Changing a minibinder against a DUF4157 domain

The target is a DUF4157 domain-containing protein from a Chloroflexota bacterium.

Target sequence: MPARIEEPKLRDALDVLRNAGLRGGELAALLDARATRVRISARVVGGFTLNFINTIFLQPLAHNADDFEFRRWVTLLAHEACHIEQRYWVDSVEQEIRAYQAQCRVADELGIDLGAFRDAFAKLNPDSAQDQQTGQTAMLSMFFGQPAAVVYASLPLSQPRGLRAILPGVREIIAVVRAGTQARK

Starting binder sequence: MSKEEVKEKLLELFIEVIEAESEGKKEEKKEEFVEYLEKNLTDYDEQVKFIELLLKLVKKLKKYSKNKEYYKAVENFLYKILFYIYIIND

The two are predicted to dock like this:
């Protein structure tokens, strides 16, 4: 089943991704196999993926975008497609490092240089807590002063554990909300 | 269905997301939560108020908890929903 895309420029981007190389082809095939919705929103800077509703939003591409800007935009699609590939409880720094590494691989396949992004992420070990911290620091530096930096600062380094430790608190939230609902009846 | 009944069901779905044993089951329950929210609590301001109420309570619990990491994860799930409903609201 093909990816669900209404925008012609996004179809062009998916076609370029599909033909980029091994990694680009894998990610494009994933989006097609999942019938992922891919949309543009002016409210998005870079990209935003909600994997549990199988949806990617990308920032708009300027209508005067050159070839480099278009190919860079294709690598943003690759980054977000990696999040569709991922099936974790919440986003983490580890997952962002892996998504940036996929983006760098596709950039190589497309023959473009992501510069500082490649330097920051390509050689990190996403399973290393130290490298997760290094990656987070790089994200905060690169996106300093932007909303993305606030998001990256809030991410756990890896998937959290200890559900039992929070369950009493979550049940307390439920009780408070239920008490408020019953009082209004 | 009344708004109170809708919010009670949303609360049940929220619990199911938290309690799900596997990542695959969590993904299914998160999808159910968002779909139910979109279909049944259709007013944007009501959606925001409900998610912000959950966030306010989670933030209080996180502040006094020794397991801040997991409460941070719950918070991040709710922030993703807030941003999603913002994106799709015209």
């Amino acid at each position: 089943m093909p990816a669900r895309i209404e925008e012609p420029k996004l179809r062009d981007a998916l076609d370029v991704l599909r033909n980029a190389g091994l990694r680009g082809g894998e990610l494009a095939a994933l989006l097609d196999a999942r019938a992922t919705r891919v949309r543009i929103s002016a409210r998005v800077v870079g990209g935003f993926t909600l994997n549990f509703i199988n949806t990617i939003f990308l920032q708009p591409l300027a209508h005067n975008a050159d070839d480099f800007e278009f190919r860079r935009w294709v690598t943003l699609l690759a980054h977000e497609a990696c999040h569709i590939e991922q099936r974790y409880w919440v986003d983490s720094v580890e997952q962002e490092i892996r998504a940036y590494q996929a983006q760098c691989r596709v950039a190589d396949e497309l023959g473009i240089d992501l510069g500082a992004f490649r330097d920051a992420f390509a050689k990190l070990n996403p399973d290393s807590a130290q490298d997760q911290q290094t990656g987070q620091t790089a994200m905060l530096s690169m996106f300093f002063g932007q909303p993305a930096a606030v998001v990256y600062a809030s991410l756990p380094l890896s998937q959290p554990r200890g559900l039992r430790a929070i369950l009493p608190g979550v049940r307390e939230i439920i009780a408070v909300v239920r008490a408020g609902t019953q009082a209004r009846k | 269905m009344s708004k109170e009944e809708v919010k009670e069901k949303l609360l049940e779905l929220f619990i199911e997301v938290i309690e799900a044993e596997s990542e695959g089951k969590k993904e299914e329950k998160k999808e159910e939560f968002v779909e139910y929210l979109e279909k049944n609590l259709t007013d944007y301001d009501e959606q925001v108020k409900f998610i912000e109420l959950l966030l306010k309570l989670v933030k209080k619990l996180k502040k006094y908890s020794k397991n801040k990491e997991y409460y941070k994860a719950v918070e991040n799930f709710l922030y993703k929903i807030l941003f999603y409903i913002y994106i799709i609201n015209d």

All structures and binding effects here are computed predictions, and however plausible, none has been measured.

1. What does L54T do, given that the binder's Leu54 only grazes the target's Ile173 and Val177? The modelled interaction gets weaker, and the starting design stays. Thr54 just reaches Ile173, and the binder shifts position. A smaller, more polar side chain probably supports this hydrophobic patch less well.

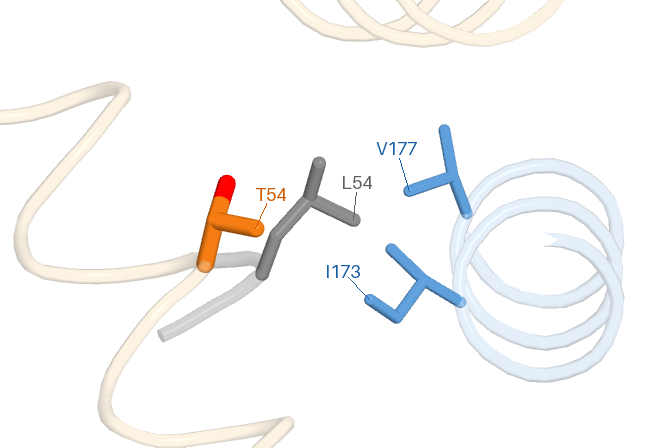
L54T beside the target's Ile173 and Val177, with the old side chain gray, the new one orange and target residues blue. Each close-up shows one of several predicted models, with close polar atoms joined by dashes; the text counts only contacts that most of the models share.

2. How does L54F+Y86L fare, replacing that same leucine and a tyrosine resting against the target's Arg43? The modelled interaction becomes much weaker, so the mutant is dropped. Phe54 meets the target's Ile173 and Ile174, while Leu86 keeps a backbone hydrogen bond to Arg43 but loses the packing. Crowding at 54 or the missing ring at 86 could be responsible.

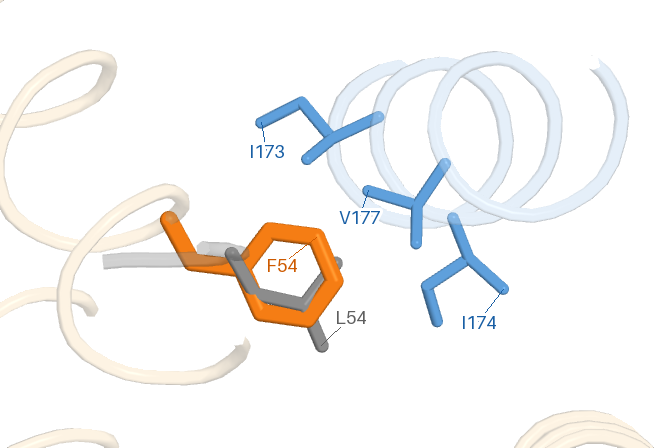
L54F with the target's Ile173, Ile174 and Val177.

3. What comes of E27Q, in a binder loop where Glu27 brushes the target's Asn51, Phe52, Arg87 and Tyr88? The modelled interaction gets stronger, making this the best design so far. Gln27 hydrogen-bonds to Asn51 and the backbone of Tyr88. The likely reason is that an amide can donate hydrogen bonds, which a charged carboxylate cannot.

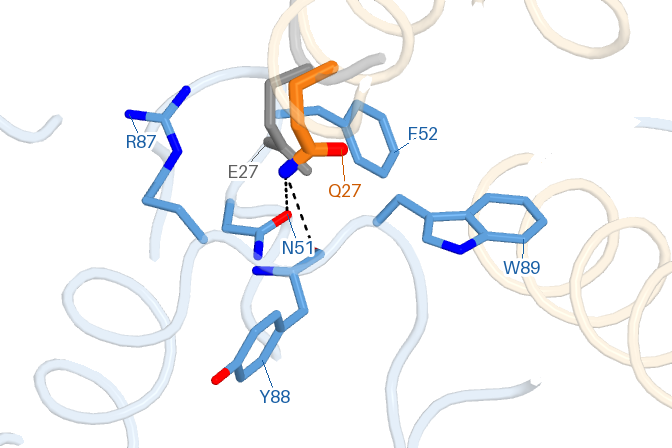
E27Q among the target's Asn51, Phe52, Arg87, Tyr88 and Trp89.

4. What happens with Y71F+F77Y, where Tyr71 touches the target's Ala165 and Phe77 its Phe52? The result is a weaker modelled interaction, and neither change is kept. Phe71 has no lasting target contact, while Tyr77 still meets Phe52. The hydroxyl removed at 71 may matter, but so may the one added at 77.

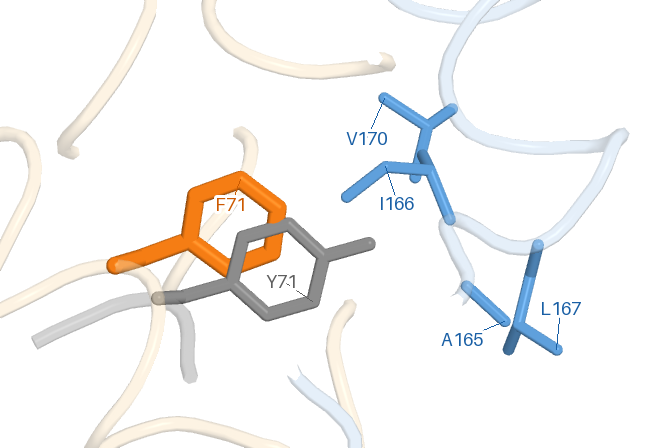
Y71F near the target's Ala165, Ile166, Leu167 and Val170.

5. Where does E21I+F83Y lead, when Glu21 forms a salt bridge with the target's Arg164 and Phe83 lies against its Phe48? The modelled interaction strengthens, and both changes join E27Q in the best design so far. The binder shifts, with Ile21 skimming the target's Trp89, Val90 and Leu163. Tyr83 keeps Phe48, adds Pro147 and Ala148, and hydrogen-bonds to the backbone of Arg43. That anchoring plausibly helps, though the two changes cannot be separated.

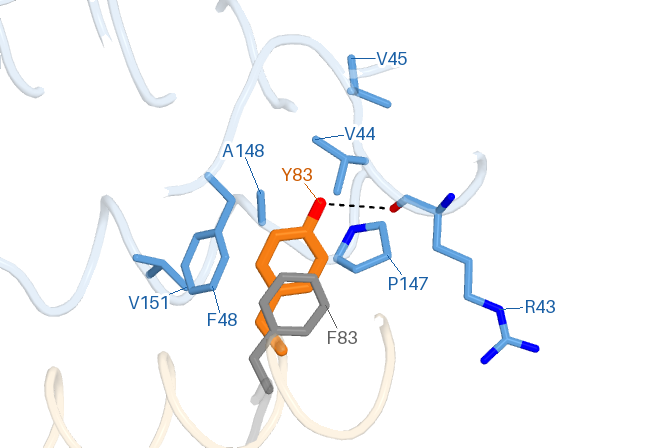
F83Y with the target's Arg43, Phe48, Pro147, Ala148 and their neighbours.

6. What follows from K30M, when Lys30 lies along the target's Phe52 and hydrogen-bonds to the backbone of its Trp89? The modelled interaction weakens, and lysine stays. Met30 touches both aromatic residues but loses the hydrogen bond. This site seems to favor lysine's pairing of a greasy stem with a donor tip.

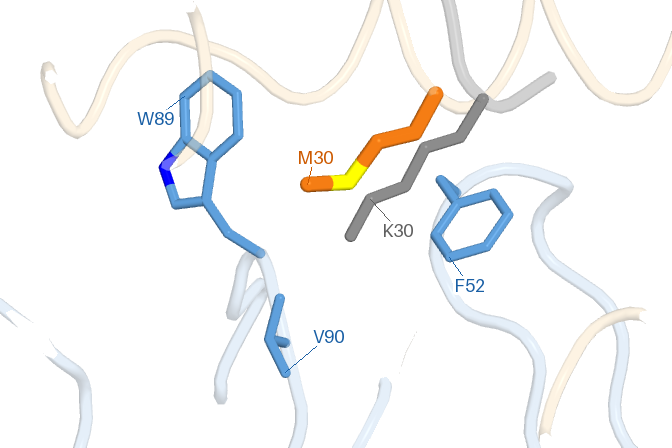
K30M beside the target's Phe52, Trp89 and Val90.

7. How about F77Y+N89T, with Phe77 against the target's Phe52 and the backbone of the binder's Asn89 bonded to its Arg43? This mutant gives a weaker modelled interaction and is set aside. Thr89 still hydrogen-bonds to Arg43, but Tyr77 leaves Phe52 and only grazes the target's Trp89 and Val90. Both mutants containing F77Y fare worse, suggesting that a hydroxyl is unwelcome there, although it is never tested alone.

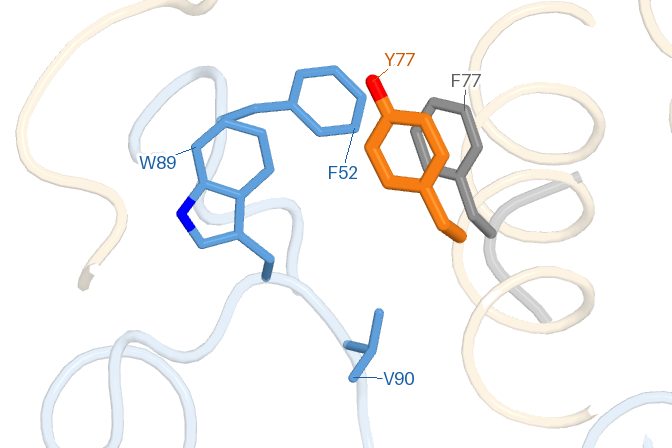
F77Y with the target's Phe52, Trp89 and Val90.

8. What is the effect of I21L+Q27Y, where Ile21 skims the target's Trp89, Val90 and Leu163, and Gln27 now rests on Trp89? The modelled interaction gets weaker, so neither change is carried forward. Leu21 settles against Trp89 and Val90, while Tyr27 meets the target's Asn51, Phe52 and Trp89 and forms a backbone hydrogen bond with Arg87. However, the binder's Lys30 leaves Phe52, and its Lys72 loses a hydrogen bond. The new packing may come at the expense of the fit elsewhere.

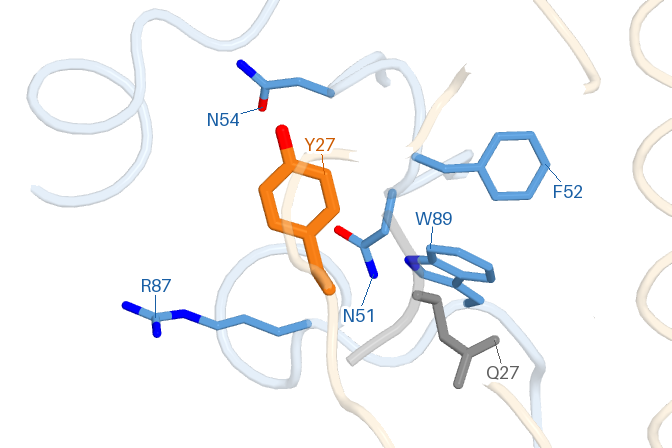
Q27Y near the target's Asn51, Phe52, Arg87 and Trp89, with the old binder laid onto the new pose.

9. What does L11F+Y83F bring, given that Leu11 touches the target's Val177 and Tyr83 bonds to the Arg43 backbone while contacting Phe48, Pro147 and Ala148? It weakens the modelled interaction and is discarded. Phe11 keeps Val177 and adds the target's Arg184, while Phe83 retains the packing without the hydrogen bond. This is consistent with a useful hydroxyl at 83, though added bulk at 11 could also be the cost.

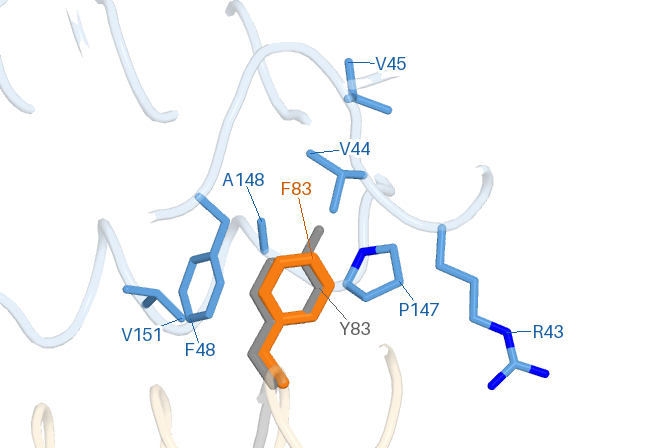
Y83F with the target's Arg43, Val44, Phe48, Pro147 and Ala148.

10. Does I88L matter, with Ile88 sitting against the target's Phe57? The modelled interaction is essentially unchanged, and isoleucine stays. Leu88 makes only glancing contact with Phe57 and the target's Arg39, so close packing here appears to contribute little.

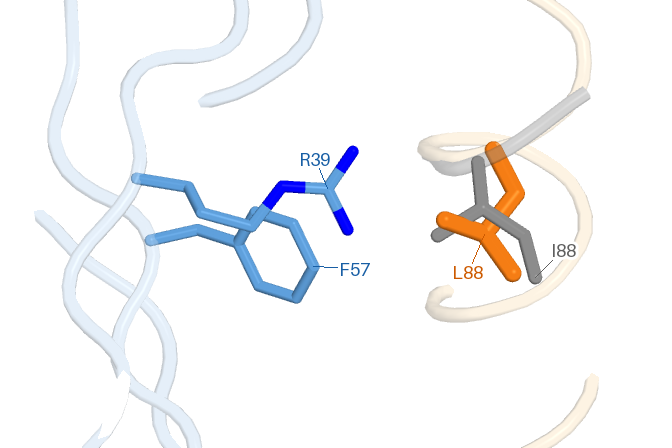
I88L beside the target's Arg39 and Phe57.

11. What about K25E+K30V, where Lys25 grazes the target's Trp89 and Lys30 bonds to its backbone while touching Phe52? The modelled interaction gets far weaker, and both lysines stay. Glu25 makes no lasting contact, and Val30 keeps only Phe52. The binder's Asn76 also loses its hydrogen bonds to the target's Val151 and Ser154. As with methionine, the missing donor at 30 probably hurts, and the charge reversal at 25 may add to it.

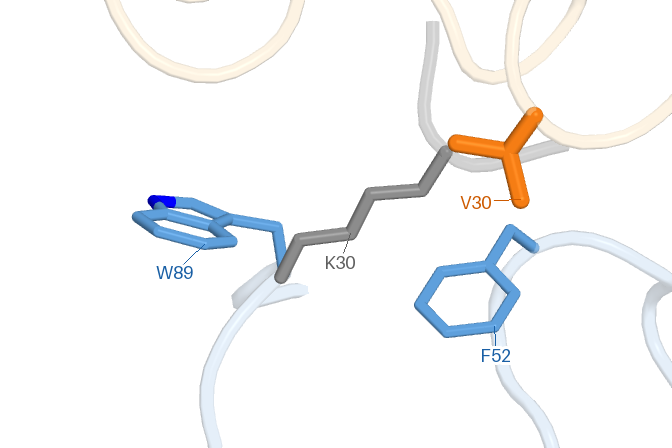
K30V with the target's Phe52 and Trp89.

12. How does V34L+Y70W turn out, when Val34 touches the target's Phe52, and Tyr70 contacts its Arg161, Gly162, Leu163 and Ile166, bonding to the Leu163 backbone? A stronger modelled interaction makes this the best design so far. Leu34 reaches the target's Ile53 as well as Phe52. Trp70 gives up the hydrogen bond and lies against the target's helix at Ile166, Gly169 and Val170, where glycine leaves room for a broad ring. Either change may help by covering hydrophobic surface more fully.

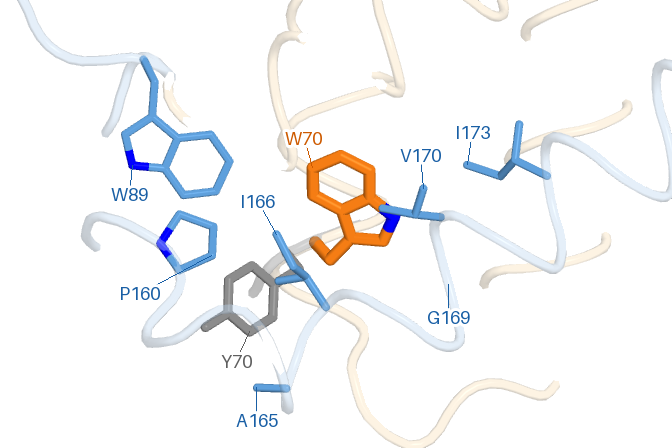
Y70W with the target's Ile166, Gly169, Val170 and surrounding residues.

13. What results from A73G+Y86W, where Ala73 touches the target's Val90, and Tyr86 its Arg43 and Pro147? The modelled interaction holds about level, and the mutant is not adopted. Gly73 only skims Val90 and the target's Pro156, while Trp86 preserves the tyrosine's contacts, including its backbone hydrogen bond to Arg43. Either both changes are tolerated or their effects cancel.

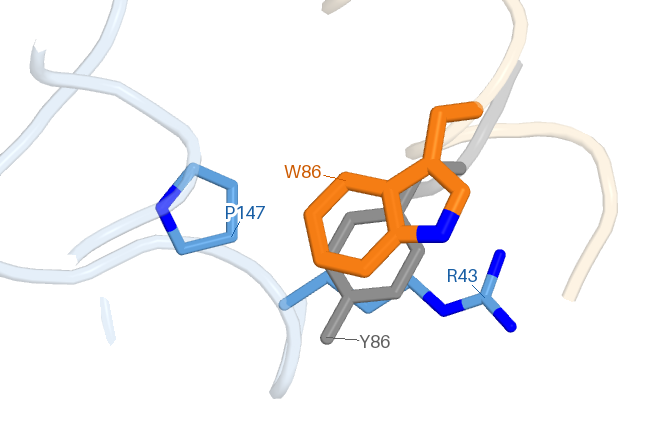
Y86W, made together with A73G, beside the target's Arg43 and Pro147.

14. And Y86W alone, at that same site by the target's Arg43 and Pro147? Again the modelled interaction hardly moves, so tyrosine stays. Trp86 keeps its packing and backbone bond with Arg43, though not Pro147. Either ring seems adequate, which suggests that A73G has little effect too.

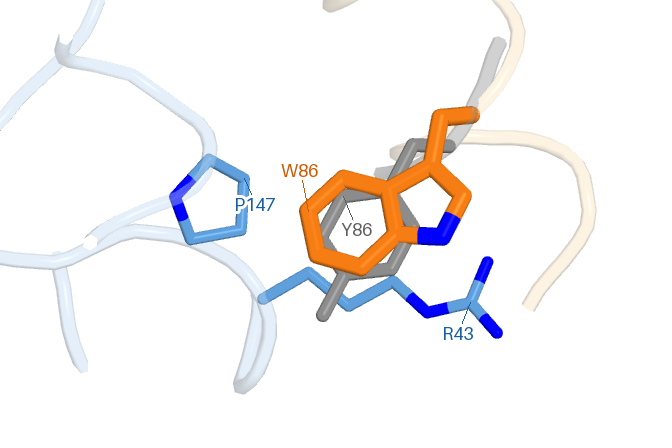
Y86W alone with the target's Arg43 and Pro147.

15. Does E8D make a difference, when Glu8 by now has no lasting target contact? The modelled interaction remains about the same, and the change is not kept. Asp8 merely brushes the target's Thr181 and Lys185, so the position probably lies too far out for the acid's length to matter.

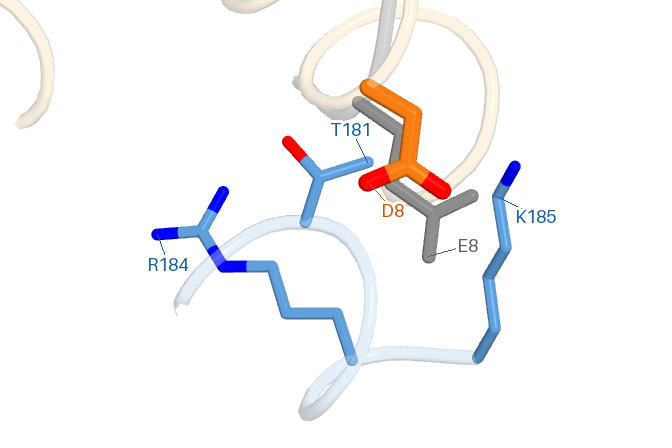
E8D near the target's Thr181, Arg184 and Lys185.

16. What does E31K+W70F do, with Glu31 against the target's Ile53 and Trp70 against its Ile166, Gly169 and Val170? There is no clear change in the modelled interaction, and the best design so far stands. Lys31 still meets Ile53, while Phe70 keeps the tryptophan's partners and adds Ile173. A nonpolar ring seems sufficient at 70.

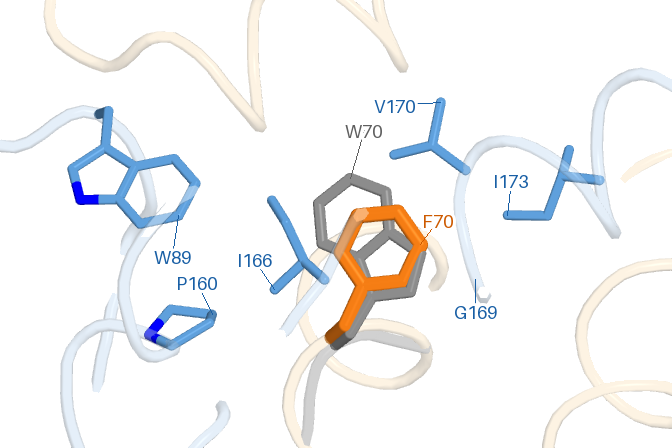
W70F with the target's Ile166, Gly169, Val170, Ile173 and nearby residues.

17. How does Q27E+Y83I fare, given that Gln27 touches the target's Phe52 and bonds to the Tyr88 backbone, while Tyr83 bonds to the Arg43 backbone amid Phe48, Pro147, Ala148 and Val151? The modelled interaction gets weaker, and the mutant is dropped. Glu27 only grazes Phe52, and Ile83 retains just Phe48. Both lose their hydrogen bonds. Undoing E27Q probably costs something, and the missing tyrosine may as well.

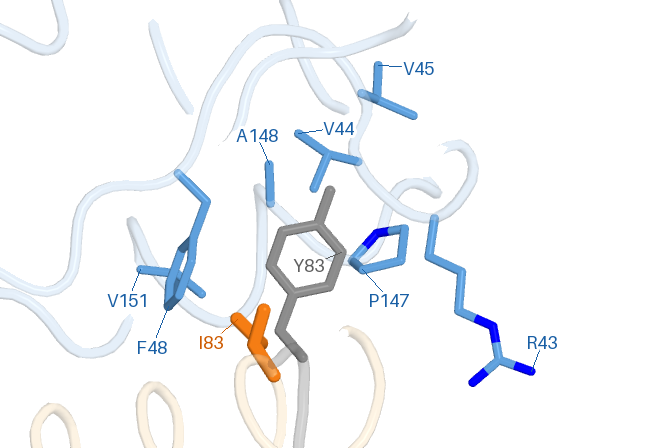
Y83I with the target's Arg43, Phe48, Pro147, Ala148 and Val151.

18. What does E31K do by itself, replacing the glutamate that rests on the target's Ile53? It leaves the modelled interaction about where it was and is not adopted. Lys31 lightly touches Phe52 and Ile53. Charge seems unimportant beside these nonpolar residues, and W70F is therefore probably near neutral as well.

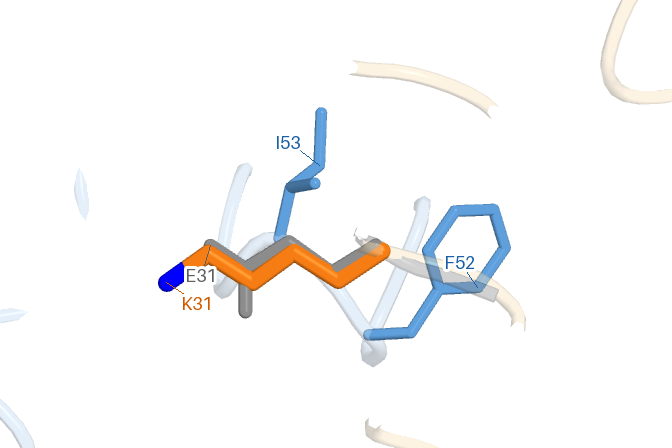
E31K beside the target's Phe52 and Ile53.

The best design overall is mutant 12, carrying E21I+E27Q+V34L+Y70W+F83Y. Its modelled interaction is much stronger than the starting design's, and its interface is predicted with confidence.

Final binder sequence: MSKEEVKEKLLELFIEVIEAISEGKKQEKKEEFLEYLEKNLTDYDEQVKFIELLLKLVKKLKKYSKNKEWYKAVENFLYKILYYIYIIND

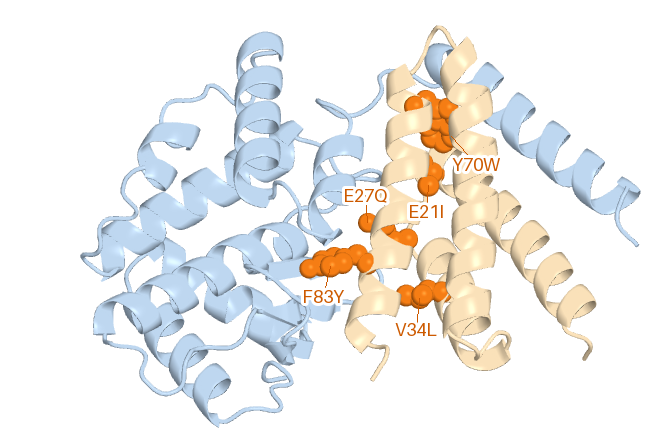
The final complex, with the target pale blue, the binder pale orange and side chains that differ from the start as orange spheres.

The predictions favor a binder that covers the target's hydrophobic patches and hydrogen-bonds to the backbone beside them. The target's helix from Ile166 to Val177 takes nonpolar side chains at binder positions 11, 14, 15, 18, 57 and 61, with tryptophan or phenylalanine at 70. Around the target's Phe52, Ile53, Tyr88 and Trp89, the favored residues are Leu34 and Phe77 for packing, and Gln27 and Lys30 as hydrogen-bond donors.

Near the target's Arg43 and Phe48, the predictions favor tyrosine at binder position 83 and an aromatic ring at 86, though the evidence partly rests on paired changes. The binder's Asn76 bonds to the target's Val151 and Ser154, and its Lys80 forms a salt bridge with Asp91, but neither is varied here.

The changes tried alone at 8, 31 and 88 make little predicted difference. Single changes argue against threonine at 54, glutamate at 27 and methionine at 30. Paired changes also caution against phenylalanine at 54, tyrosine at 27 or 77, valine at 30 and loss of the hydroxyl at 83.